Researcher: A tyrosine on a helix stands out at this site, with small hydrophobic residues and an acidic loop nearby. It belongs to a DUF2241 domain-containing protein from an unclassified Microbacterium.

The target sequence is: MQYPRELSLAVTVSAEIPMTDLGDVAAIGSALTRAMRRKEMAPAGPLIQHTAVTIDGTRNFVMRQTRAEEPREVPGYVTSAAHALAHCVLARFEGDASELGIVYSAIAVYAYEHEIDLTGEFHLVFVEQVDLEVTVDVFASTAETHA

The starting design, a 72-residue minibinder, is: MRRRAFSLGLNRIGSYERDGKYAIVNVMKEEDYYDLFLQRPEDRKRKRVRVYAEDEDELIREAEREADRFFD

Modeller: That residue is the target's Tyr112. Every structure and binding outcome here is predicted by a model, not measured.

Researcher: Round one is Arg12→Gln, in a binder loop. The arginine only grazes the target's Gly101, Ile102 and Ser105. What happens?

Modeller: Predicted affinity is about the same, so the start remains the working design. Glutamine hydrogen-bonds to Ser105, while binder Ser15 loses contact with target Gly57. The gain and loss may offset each other.

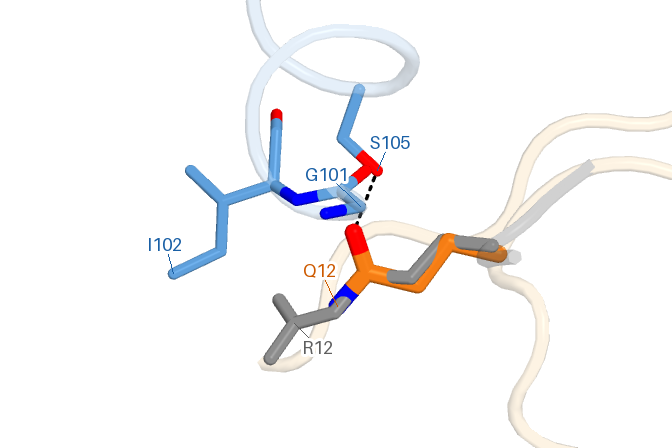
Arg12→Gln beside Gly101, Ile102 and Ser105, with the old side chain gray, the new one orange and target residues blue. Here and below, any dashes link polar atoms that lie close in one sampled model; some don't hold up in repeat predictions, and the text doesn't count them.

Researcher: What about Tyr22→Ser, on the binder's third strand? The tyrosine rests against the target's Thr54 and Ile55.

Modeller: It ranks far worse and is dropped. No reliable bound arrangement emerges. Serine is probably too small to cover that target loop.

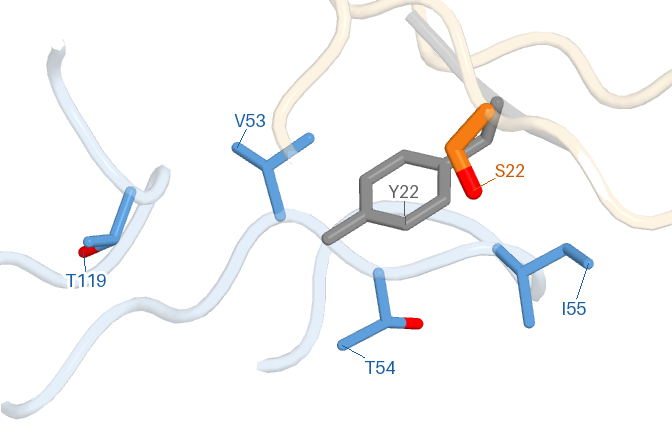
Tyr22→Ser overlaid on the earlier pose, near target Val53, Thr54, Ile55 and Thr119.

Researcher: Arg48, on the binder's fifth strand, lies against target Tyr112. How does Arg48→Glu fare?

Modeller: It is predicted to destabilize the complex severely, so arginine stays. The binder's placement becomes uncertain. Glutamate may cover the ring poorly, and its charge may be unwelcome near the acidic loop.

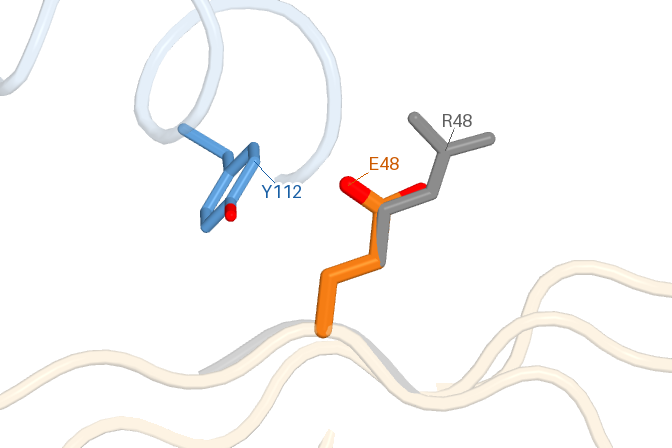
Arg48→Glu overlaid on the earlier pose, beside target Tyr112.

Researcher: Next is Phe37→Asn, on the binder's fourth strand, where the ring meets Ala108, Val109 and Tyr112 of the target helix.

Modeller: Predicted affinity decreases, and the change is discarded. Asparagine reaches only Ala108, though binder Arg3 gains contact with target Asp56. A small polar amide probably makes a poor cover for this hydrophobic patch.

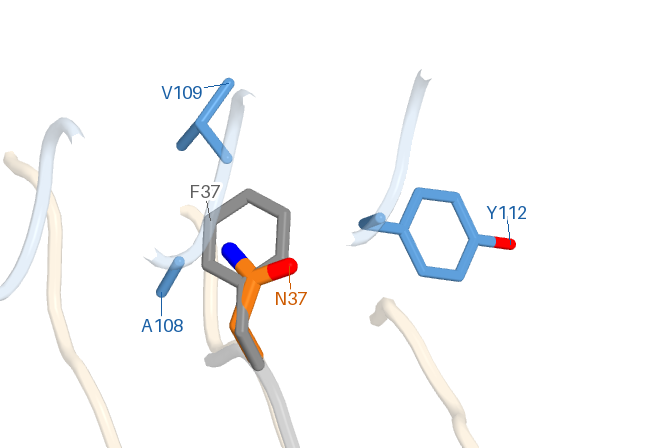
Phe37→Asn with target Ala108, Val109 and Tyr112.

Researcher: And Ile24→Leu? This isoleucine on the binder's third strand touches target Val53 and Gly120.

Modeller: That is expected to hurt, so isoleucine remains. Leucine keeps both partners, but binder Ser15 loses target Gly57, and binder Arg46 loses target Tyr112. Moving the side chain's branch point may shift how the sheet sits.

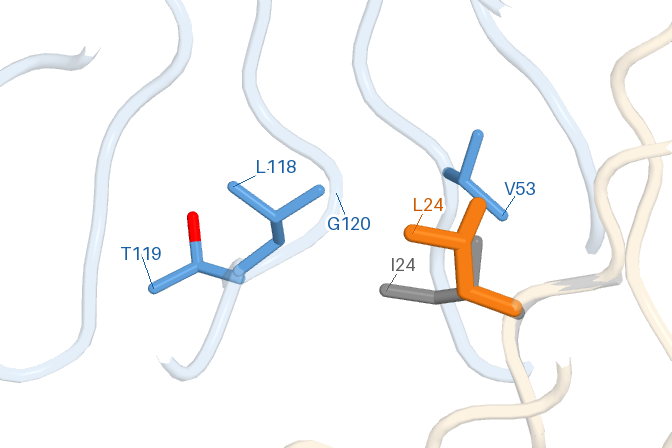
Ile24→Leu among target Val53, Leu118, Thr119 and Gly120.

Researcher: Ile13→Leu makes the same swap in a binder loop, against target Val53, Tyr104 and Phe122. What follows?

Modeller: Predicted affinity increases, and Leu13 enters the working design. It touches the same residues, while binder Ser15 loses its hydrogen bond to the backbone of target Thr54. The contacts don't explain the gain, though leucine's shape may fit this aromatic, hydrophobic pocket better.

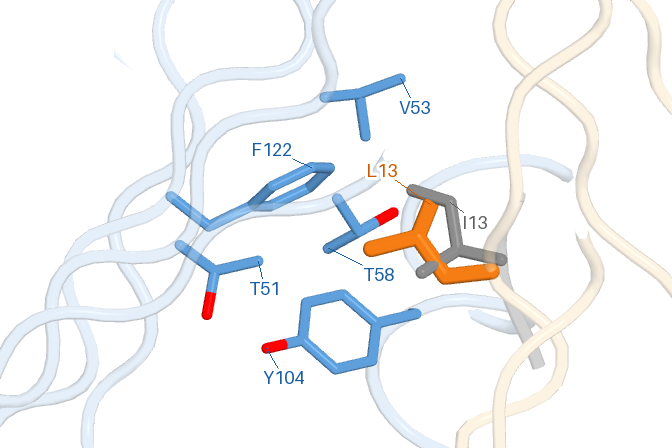
Ile13→Leu among target Thr51, Val53, Thr58, Tyr104 and Phe122.

Researcher: With Leu13 in place, what does Arg48→Tyr do where the binder's arginine meets target Tyr112?

Modeller: It ranks worse and is set aside. The new ring still touches Tyr112, and binder Ser15 regains its hydrogen bond. Since glutamate also fares poorly, arginine's positive charge or flexible reach may matter.

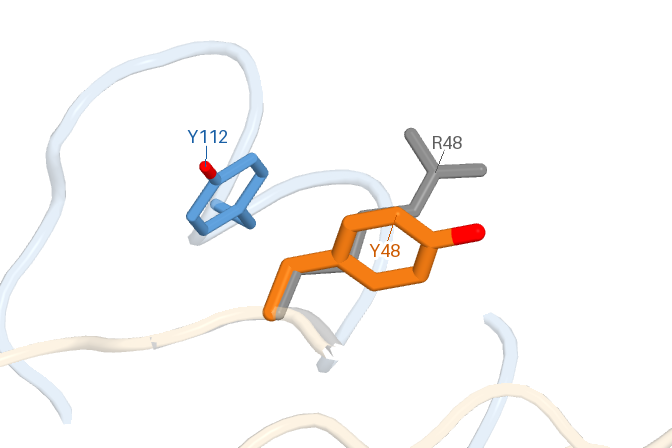
Arg48→Tyr next to target Tyr112.

Researcher: The binder's loop residue Asn11 sits against target Gly101 and Tyr104. What comes of Asn11→Asp?

Modeller: The ranking hardly moves, and the working design keeps asparagine. Aspartate just brushes Gly101, which suggests that the lost packing contributes little.

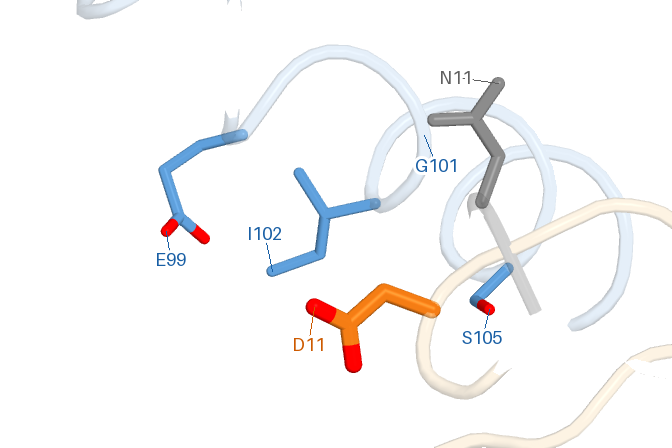
Asn11→Asp, with the old binder overlaid on the new pose, near target Glu99, Gly101, Ile102 and Ser105.

Researcher: Phe37→Leu revisits the binder ring that covers target Ala108, Val109 and Tyr112. How does it compare?

Modeller: Predicted affinity decreases sharply, so phenylalanine stays. Leucine touches the same residues, and binder Arg44 loses target Ala143, which hardly explains so large a drop. Taken with asparagine, it suggests that the broad aromatic face matters beyond simple hydrophobicity.

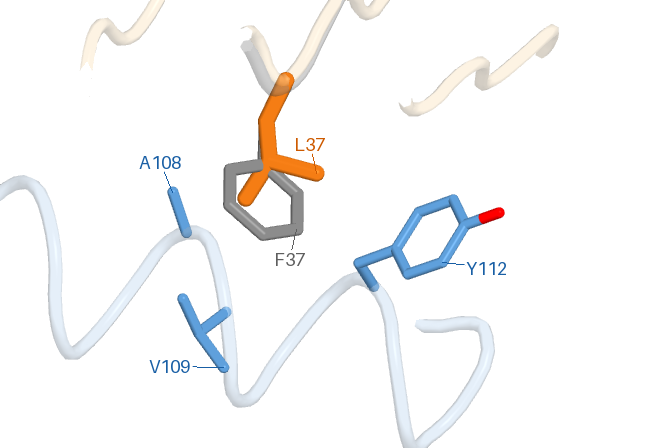
Phe37→Leu against target Ala108, Val109 and Tyr112.

Researcher: On the binder's second strand, Glu17 leans on target Ile55. What about Glu17→Pro?

Modeller: It is expected to hurt badly and is not kept. The prediction settles on no dependable pose. Proline lacks a backbone amide hydrogen and restricts backbone angles, so it likely disrupts the strand.

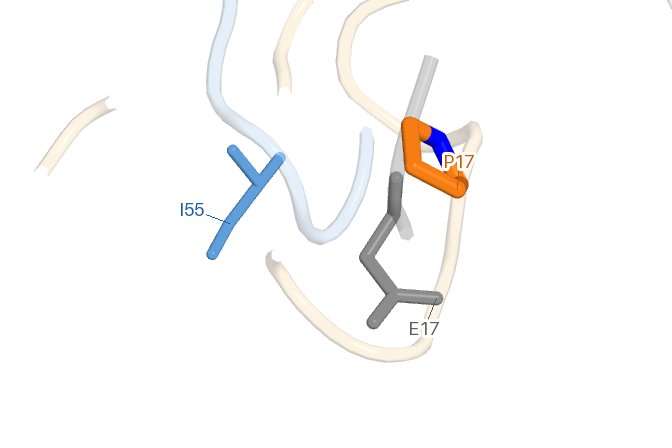
Glu17→Pro beside target Ile55.

Researcher: The next round is Arg46→Glu, on the binder's fifth strand. The arginine contacts target Glu115 and forms a salt bridge with Asp117.

Modeller: This ranks far worse, and arginine is retained. Glutamate touches Tyr112 but puts negative charge near Asp117. Binder Gln39 loses its hydrogen bond to the backbone of target Leu118, and binder Arg44 loses target Ala143 and its salt bridge with Glu144, although binder Ile24 gains Leu118. Repulsion probably unsettles this whole edge.

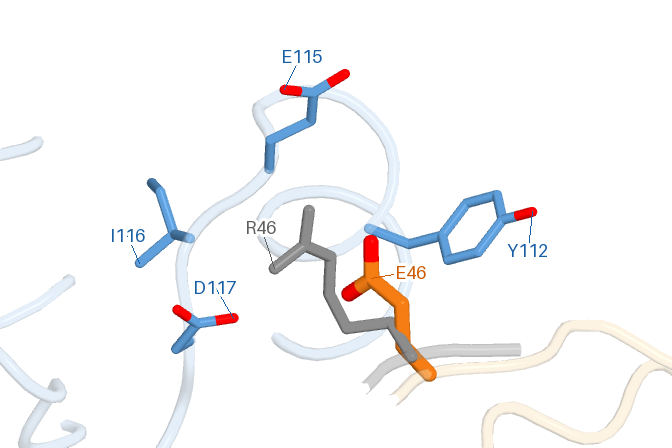
Arg46→Glu with target Tyr112, Glu115, Ile116 and Asp117.

Researcher: In the working design, Tyr22 covers target Val53, Thr54 and Ile55. What does Tyr22→Glu give?

Modeller: A large decrease in predicted affinity, so it is rejected. The binder cannot be placed with confidence. A carboxylate is presumably ill suited to lying against valine and isoleucine.

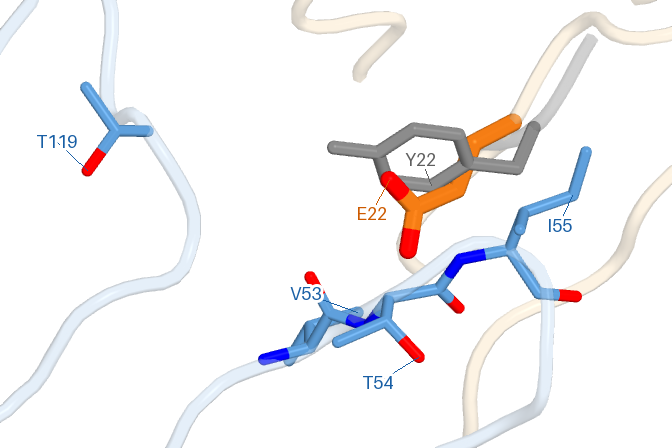
Tyr22→Glu overlaid on the earlier pose, near target Val53, Thr54, Ile55 and Thr119.

Researcher: And Tyr22→Phe, at that binder position over the same target residues?

Modeller: It ranks about level, so tyrosine stays. Phenylalanine preserves those contacts, and binder Ile24 picks up target Leu118. Alongside serine and glutamate, this implies that the ring matters and its hydroxyl is dispensable.

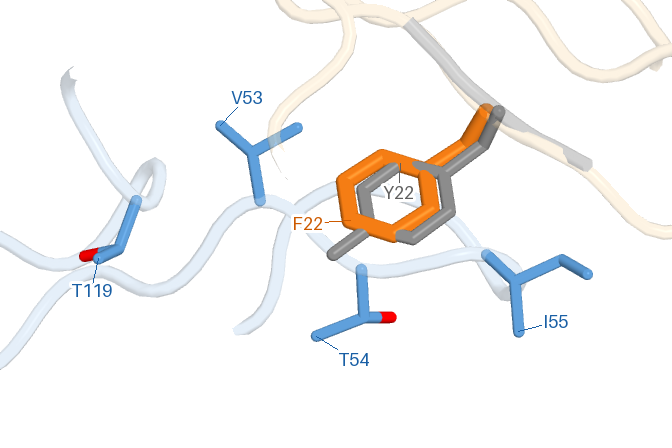
Tyr22→Phe with target Val53, Thr54, Ile55 and Thr119.

Researcher: Val51, on the binder's fifth strand, has no consistent contact with the target. How does Val51→Ile do?

Modeller: It is predicted to stabilize the complex and joins Leu13 in the working design. Ile51 makes no lasting target contact either, but binder Ile24 now reaches target Leu118. That contact also appears in variants that don't improve, so it is an incomplete explanation. The extra carbon may improve the binder's internal packing.

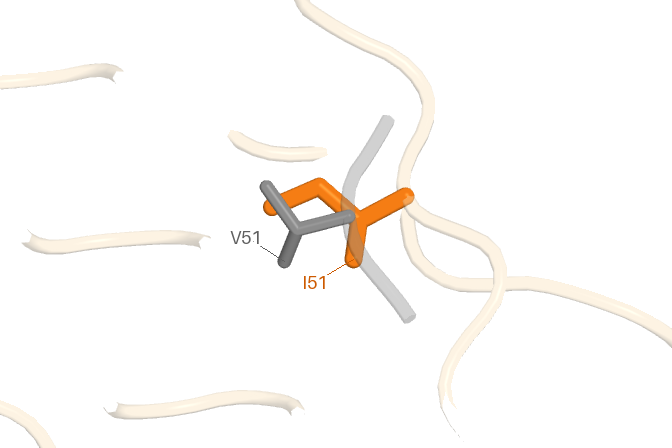
Val51→Ile, with no target residue near enough to draw.

Researcher: What about Gly14→Ile, on the binder's second strand? The glycine only skims target Val53.

Modeller: The variant ranks far worse, leaving glycine in place. Isoleucine makes only glancing contact with target Val53 and Thr58, and binder Ile24 loses Leu118. The position may need glycine's small size or backbone freedom.

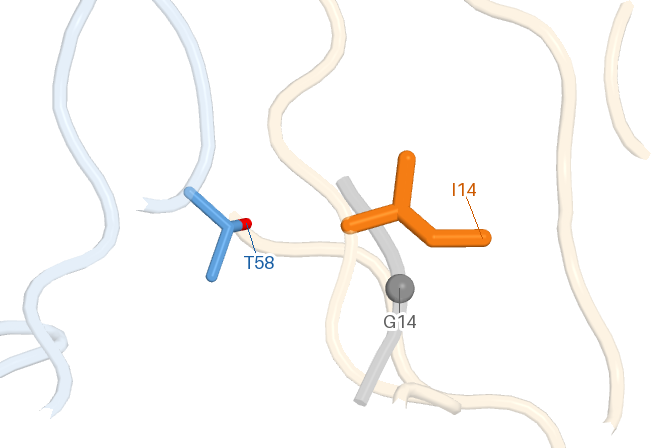
Gly14→Ile near target Thr58.

Researcher: Glu56, in the binder's first helix, has no regular partner on the target. What does Glu56→Asp do?

Modeller: Predicted affinity decreases, so glutamate stays. Aspartate has no regular partner either, and the contacts offer no explanation. Its lower tendency to form helices is one possibility.

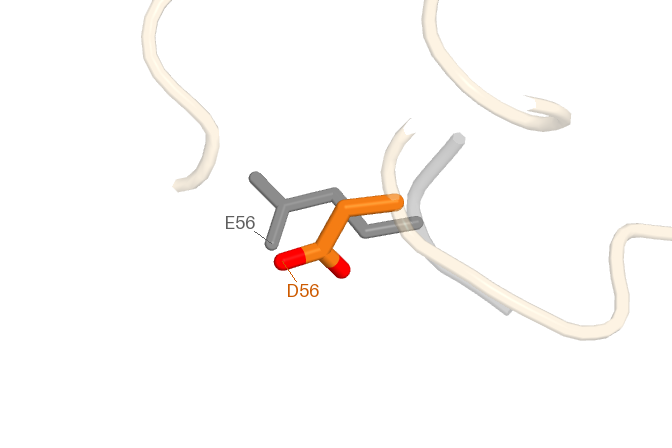
Glu56→Asp, with no target residue close enough to show.

Researcher: Which design comes out best overall?

Modeller: The one carrying Ile13→Leu and Val51→Ile. It ranks far better than the start, and its interface is predicted with confidence.

Its sequence is: MRRRAFSLGLNRLGSYERDGKYAIVNVMKEEDYYDLFLQRPEDRKRKRVRIYAEDEDELIREAEREADRFFD

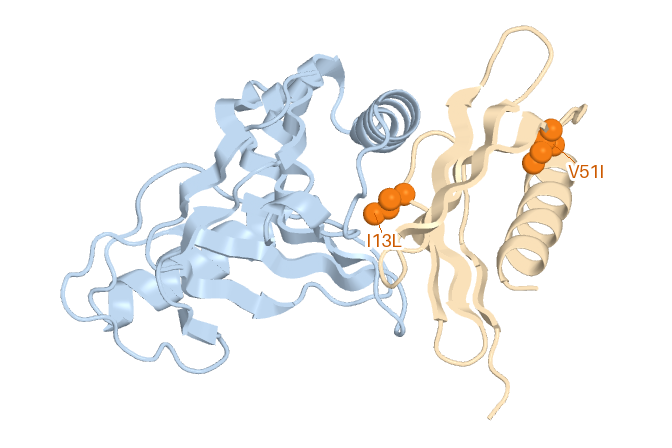
The final complex, with the target pale blue, the binder pale orange, and the side chains from Ile13→Leu and Val51→Ile as orange spheres.

Researcher: So what does this target want from a binder?

Modeller: The predictions favor a sheet and adjoining loop with carefully shaped hydrophobic side chains. Binder position 13 prefers leucine against target Val53, Tyr104 and Phe122, whereas position 24 prefers isoleucine against Val53, Leu118 and Gly120. Aromatic rings are favored too: tyrosine or phenylalanine at 22 over target Val53 to Ile55, and phenylalanine at 37 over Ala108, Val109 and Tyr112.

At the acidic edge, they favor arginine at binder position 46, pairing with target Asp117, and at 48, lying against Tyr112. Away from the interface, they prefer isoleucine at 51 and glutamate at 56. They disfavor removing either ring, placing negative charge at 46 or 48, putting proline into the strand at 17, and replacing the binder's Gly14 with a bulky residue such as isoleucine.